The target was a DUF3568 family protein from Halomonas.

Target sequence: MRRWLLGFVLTVTLGGCASMAPPAPAEPATGNVPGSVVEVLDESMALLMESGYVIRHADADLGRVEAILGRWPGYRVRLEVQPAERGSRVEMTALRGGYPLPPDLLEPWLMTLRSRLGSGL

Starting antibody Fv, numbered sequentially along each chain: VH: QVQLVQSGAEVKKPGASVKVSCKASGYTFTDDYMHWVRQAPGQGLEWMGRIDPSDGDTKYAPRLQDRVTMTRDTSTSTVYMELSSLRSEDTAVYYCARLDLVDPRNKTVWGQGTTVTVSS VL: DVVMTQSPLSLPVTLGQPASISCKSSQSLYEEIVGTYLNWFQQRPGQSPRRLIYKVSNRDSGVPDRFSGSGSGTDFTLKISRVEAEDVGVYYCMQSLYFPFTFGQGTRLEIK

This is the structural model for those sequences.
Amino acid sequence: MRRWLLGFVLTVTLGGCASMAPPAPAEPATGNVPGSVVEVLDESMALLMESGYVIRHADADLGRVEAILGRWPGYRVRLEVQPAERGSRVEMTALRGGYPLPPDLLEPWLMTLRSRLGSGL
Amino acid sequence: QVQLVQSGAEVKKPGASVKVSCKASGYTFTDDYMHWVRQAPGQGLEWMGRIDPSDGDTKYAPRLQDRVTMTRDTSTSTVYMELSSLRSEDTAVYYCARLDLVDPRNKTVWGQGTTVTVSS
Amino acid sequence: DVVMTQSPLSLPVTLGQPASISCKSSQSLYEEIVGTYLNWFQQRPGQSPRRLIYKVSNRDSGVPDRFSGSGSGTDFTLKISRVEAEDVGVYYCMQSLYFPFTFGQGTRLEIK
């Protein structure tokens, strides 16, 4: 098992200084959903707003939504939506208090989105 | 109406493999995850994993991930669960299930179960 | 893995009386971005399981209103206000927030 060896490359070489390596970028949660990019973005924004999020940025041409929830410790969500052969592909990341959530915790949100789009909205 | 119909009972020896099929009908096959859950005689339920039929993506319970393989065939709307290196403790009823854990408008649907008996 | 512990494991009840089943998780099932993912299933004798409750307290379609769920964090309860003969079976709680999804051991409800 090599899990502790992954962190030594850069932080150890600076061992004489207090160094705070940034958290590794979170791997996005991904899923396929029915619908066009625009339909998926619209439904994603609706679901986020129902959950109390404020949409910070939405761009249909880029297929992107960013949203925040100000409830402590603070949440930020980013969606990236692209066309796929049968519908769209969604990538989702979320920060809690500035730290990435593991992608497995986001799967229920993606499943909710897929269900809303596939239930004949 | 939504149905999940599983393949018939199997009797296997230790060390063999079993492949159980689950045919879906009455909904768009690629819309929802398919889960596999097993139940040993007189015991509770154990989640084995799930597959996304749209792209074949899988998540397996860590206890089983070295021995379980889930696949699907979109042309026949069928998912498969294969469990290898069978042991006597793998004797169970194996269920496929459409578990919509998030949307109340979609009902959960379970297959009828497939009994797999592992005995020498 | 999140361990789900049910009590009691065996629950004999007189017809028409209330029943209560406890489910405790080894860690909190709450995550703000998705909520609390605690479910209850019923398995009648010789049948496949069916969902009764999702997200702690929401009854599935067609589930009688005598079934109710409550709880938060690590402690959850399923209540049946008046047990009927058709309620005989095994009841399972299940968490669906963390992989792998895990069930409680089951509570066998019987009419005495």

All structures and verdicts on binding here were predicted from modeled interfaces, not measured.

## Mutant 1

The first changes were heavy K59L+L99M+V102K+R105K. Heavy Lys59 had formed a salt bridge with target Asp104, and heavy Val102 had rested against target Pro108, Met111 and Thr112; the other two residues only grazed the target. By the model, this mutant was far less likely to bind. No reliable pose emerged, but losing a salt bridge and pushing charge into a largely nonpolar patch were plausible causes.

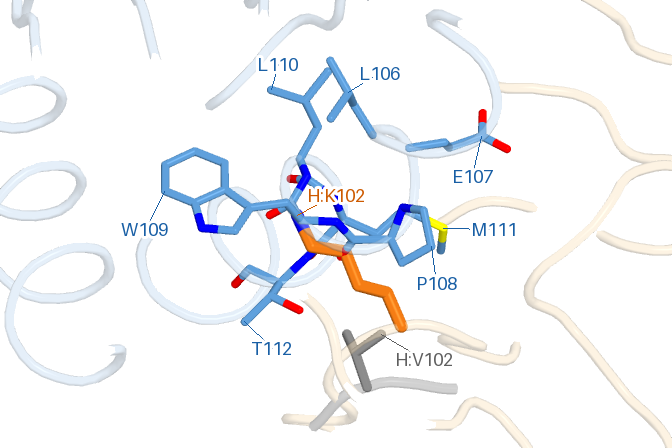
Heavy V102K overlaid on the parent pose near target Pro108, Met111 and Thr112, with the old side chain gray, the new one orange and the target blue. In every panel, a dashed line is a polar contact in that particular model; some don't hold up in repeat predictions, and the text doesn't count them.

## Mutant 2

Light F101Y added a hydroxyl to a ring with no stable target contact. The model rated the mutant more likely to bind, and it became the parent sequence. The tyrosine only brushed target Glu107, so the benefit may have been indirect: heavy Thr30 and Asp31 gained hydrogen bonds to target Leu121 and Ser119, although heavy Tyr33 lost its bond to target Glu107.

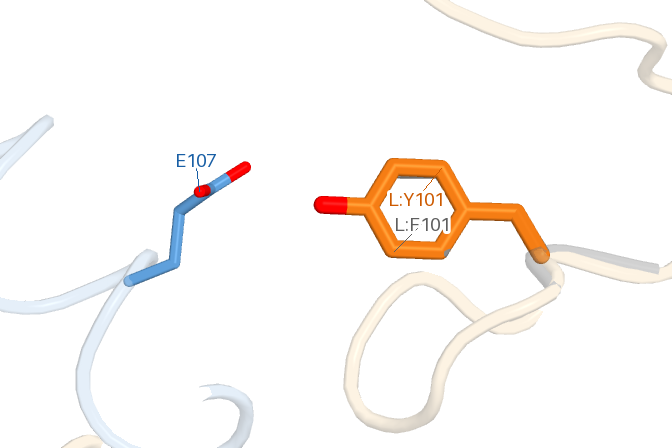
Light F101Y beside target Glu107.

## Mutant 3

Heavy T28S+D52W replaced a threonine grazing target Ser119 and an aspartate salt-bridged to target Arg114. Binding was predicted to be less likely. The tryptophan lay against that arginine, which paired with heavy Asp57 instead but lost backbone hydrogen bonds and sat near heavy Arg50. Disturbing its charged surroundings probably hurt.

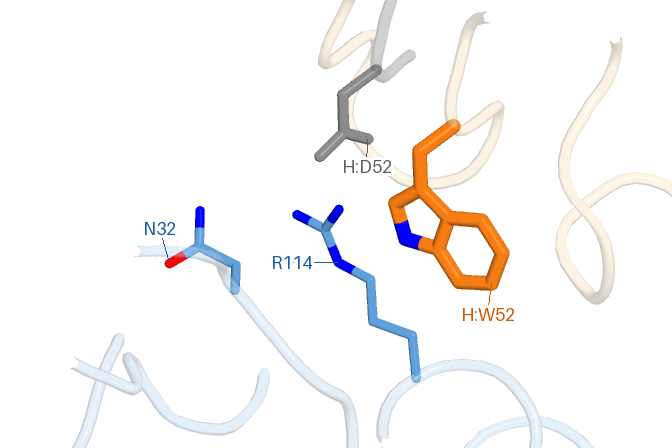
Heavy D52W with target Asn32 and Arg114.

## Mutant 4

Heavy T30R+R50G altered a threonine hydrogen-bonded to target Arg114 and Leu121, and an arginine salt-bridged to target Glu107. The result was far less likely to bind, by the model. The antibody adopted a different pose, with heavy Arg30 skimming target Tyr99 and heavy Gly50 making no lasting contact. The lost bridge may have anchored the original arrangement.

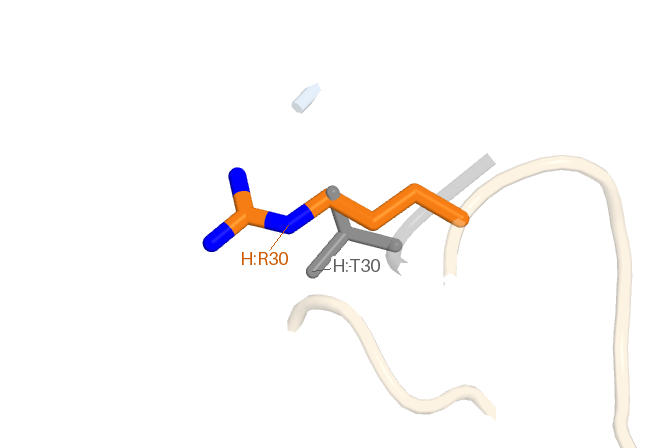
Heavy T30R with the parent overlaid on the new pose and no target residue near enough to draw.

## Mutant 5

Light Y98I exchanged a ring resting on target Leu105 for a smaller, branched side chain. The model found binding about as likely, and the parent sequence stayed. Isoleucine scarcely reached that leucine, suggesting that this contact contributed little.

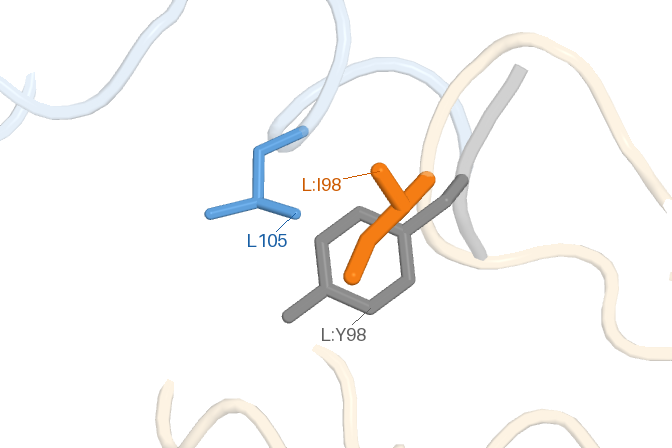
Light Y98I beside target Leu105.

## Mutant 6

Heavy D103T + light Y37Q replaced an aspartate hydrogen-bonded to target Ser115 and a tyrosine lying against target Pro108. This mutant was more likely to bind, by the model, and both changes were carried forward. Glutamine kept the proline contact, threonine only grazed the serine, and heavy Ser54 gained a hydrogen bond to target Asn32. With other bonds lost, the contacts did not clearly explain the gain.

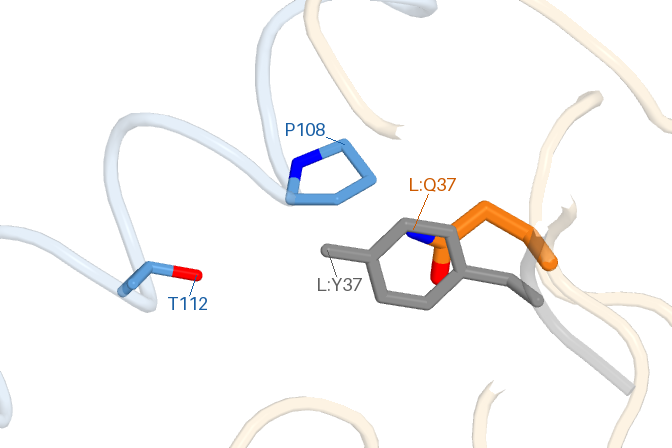
Light Y37Q with target Pro108 and Thr112.

## Mutant 7

Next came heavy P104D+N106Y + light L29V+F99K. Of the old residues, only light Phe99 had steadily touched the target, at Asp104 and Glu107. The model judged binding more likely, making this the parent sequence.

Light Lys99 formed a salt bridge with target Glu107. Heavy Tyr106 lay across target Ser115, Gly118, Gly120 and Leu121 and hydrogen-bonded to the backbone there, as did heavy Arg105. Heavy Asp104 and light Val29 made no stable contact. Charge pairing and a broad ring covering the target's tail probably helped, though neither was tested alone.

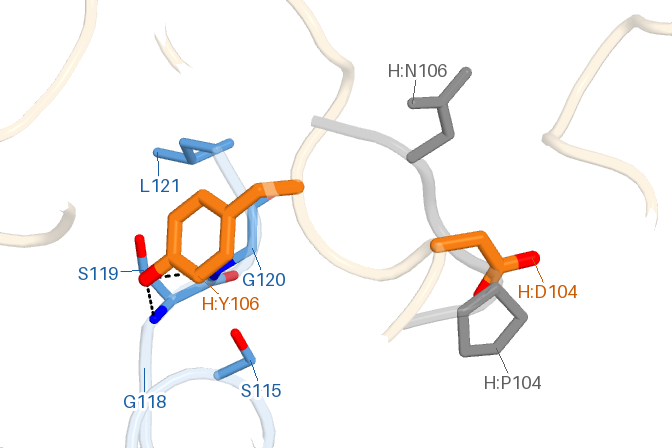
Heavy N106Y+P104D with target Ser115 and Gly118 through Leu121, the parent overlaid on the new pose.

## Mutant 8

This mutant combined heavy Y27H+Y33I+S54A + light L97W. Heavy Tyr33 had touched target Met111 and hydrogen-bonded to target Glu107, while heavy Ser54 bonded to target Asn32. Heavy Tyr27 had grazed target Leu121, and light Leu97 had met target Leu105. Binding became far less likely in the model. Heavy Ile33 kept only the methionine contact, and heavy Ala54 lost the bond. Removing those hydroxyls may have unraveled a polar network, outweighing light Trp97's added reach to target Pro108.

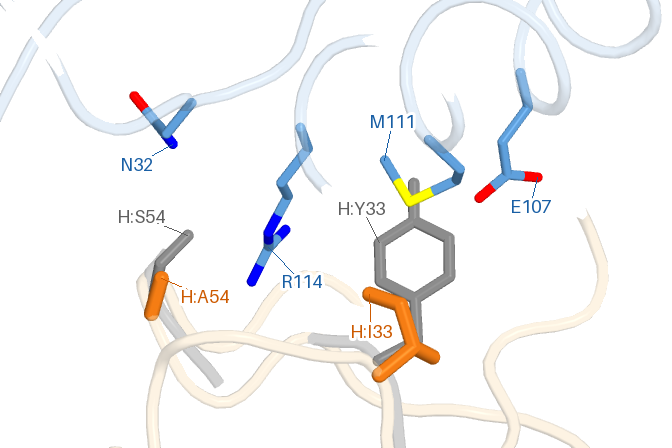
Heavy Y33I+S54A with target Asn32, Glu107, Met111 and Arg114.

## Mutant 9

Heavy D32G + light Y98W changed an aspartate brushing target Met111 and Arg114 and the tyrosine on target Leu105. By the model, the mutant was about as likely to bind, and it was not kept. Glycine still grazed the arginine and tryptophan covered the same leucine, so the larger ring apparently added little.

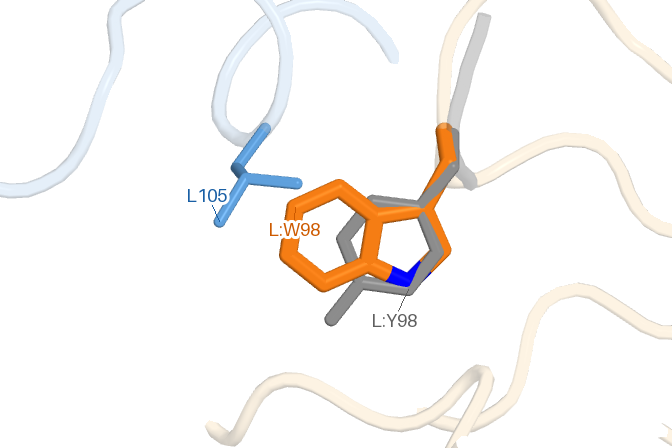
Light Y98W beside target Leu105.

## Mutant 10

Heavy D32S+T103G + light Q37Y+K99F replaced that same aspartate, a threonine now against target Thr112, a glutamine on target Pro108 and the lysine paired with target Glu107. The model rated this combination less likely to bind. Tyrosine kept the proline contact, but glycine lost its hold and phenylalanine offered packing without a salt bridge. Light Tyr101 also lost a hydrogen bond it had acquired to target Glu107, suggesting that poorer pairing there contributed.

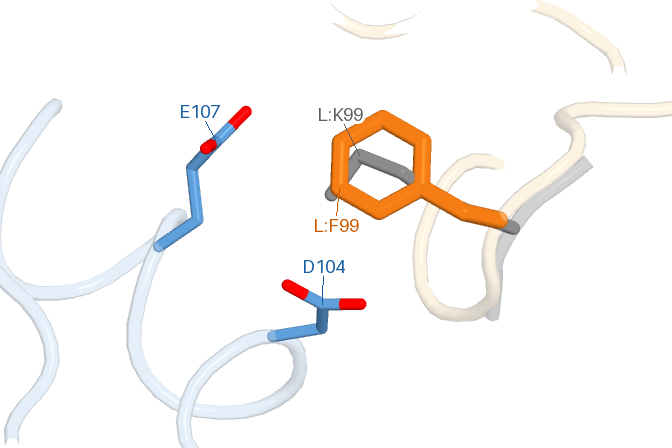
Light K99F with target Asp104 and Glu107.

## Mutant 11

In light E31K+L97F, the old glutamate had paired with target Arg96 and touched target Leu101, while the leucine had rested on target Leu105. Binding was less likely, by the model. Phenylalanine preserved the leucine contact, but lysine placed a positive charge beside the arginine, making repulsion the likelier cause.

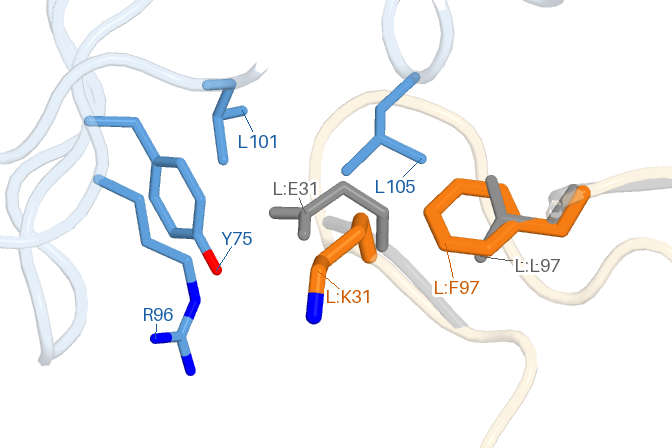
Light E31K+L97F with target Tyr75, Arg96, Leu101 and Leu105.

## Mutant 12

Light E31N+V34L neutralized the partner of target Arg96 and enlarged a valine lying on target Pro108 and Trp109. The prediction was a mutant less likely to bind. Leucine kept both contacts, and asparagine bonded to the backbone of target Leu105. However, the bridge to target Arg96 vanished, as did light Glu32's bridge to target Arg71. Avoiding repulsion was apparently not enough.

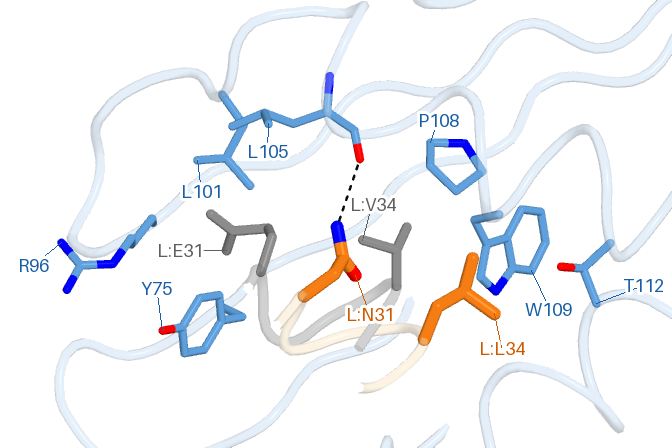
Light E31N+V34L with target Arg96, Leu105, Pro108 and Trp109.

## Mutant 13

Heavy D31N + light Q37N+K99F+Y101F altered an aspartate with a backbone hydrogen bond to target Arg114, the glutamine on target Pro108 and two partners of target Glu107. The model found binding less likely. The backbone bond survived, but light Asn37 hardly reached the proline, and neither phenylalanine could bond to the glutamate. This again suggested that target Glu107 favored polar partners.

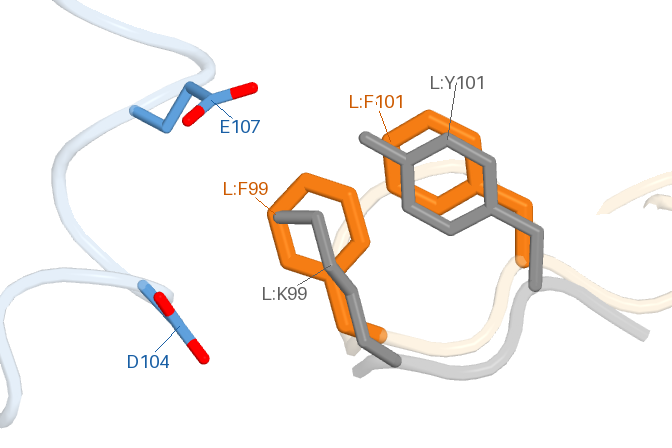
Light K99F+Y101F with target Asp104 and Glu107.

## Mutant 14

Light E32Q neutralized a glutamate that paired with target Arg71 and leaned on target Leu69 and Tyr75. Binding was about as likely, by the model, so the parent sequence stood. Glutamine kept that packing and hydrogen-bonded to target Tyr53 and the backbone of target Ser51, plausibly offsetting the lost bridge.

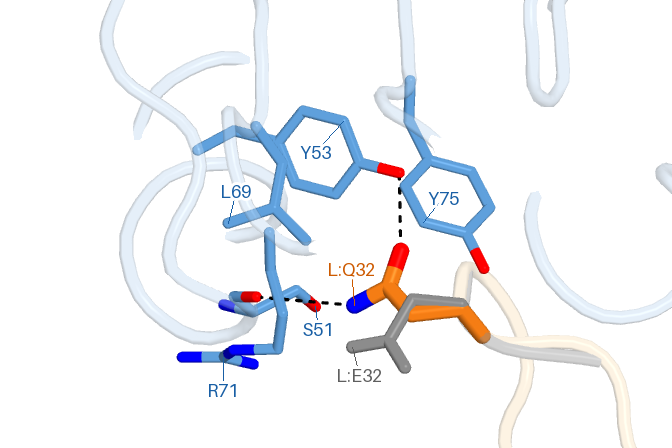
Light E32Q with target Ser51, Tyr53, Leu69, Arg71 and Tyr75.

## What the predictions favored

Mutant 7 was the best overall and, by the model, far more likely to bind than the start. It carried heavy D103T+P104D+N106Y and light L29V+Y37Q+F99K+F101Y.

Final sequence: VH: QVQLVQSGAEVKKPGASVKVSCKASGYTFTDDYMHWVRQAPGQGLEWMGRIDPSDGDTKYAPRLQDRVTMTRDTSTSTVYMELSSLRSEDTAVYYCARLDLVTDRYKTVWGQGTTVTVSS VL: DVVMTQSPLSLPVTLGQPASISCKSSQSVYEEIVGTQLNWFQQRPGQSPRRLIYKVSNRDSGVPDRFSGSGSGTDFTLKISRVEAEDVGVYYCMQSLYKPYTFGQGTRLEIK

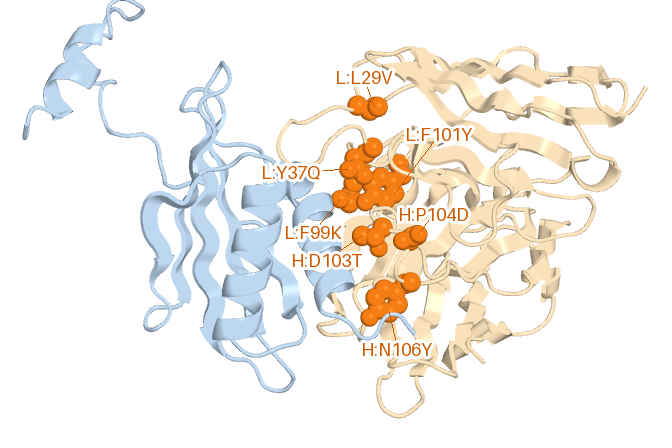
The final complex, with the target pale blue, the antibody pale orange and side chains differing from the start as orange spheres.

The predictions favored positive charges and hydroxyls around target Glu107, supplied by heavy Arg50 and Tyr33 and light Lys99 and Tyr101. They also favored acids at heavy 52 and light 31, facing target Arg114 and Arg96, a small nonpolar residue at heavy 102, and tyrosine at heavy 106 along the target's tail. Most of these preferences were inferred from combined changes.

Light 98 tolerated other hydrophobic side chains, and light 32 accepted glutamine. The changes to avoid were those that broke salt bridges without adequate replacement, stripped bonding hydroxyls, brought like charges together or put charge against target Pro108 and Met111.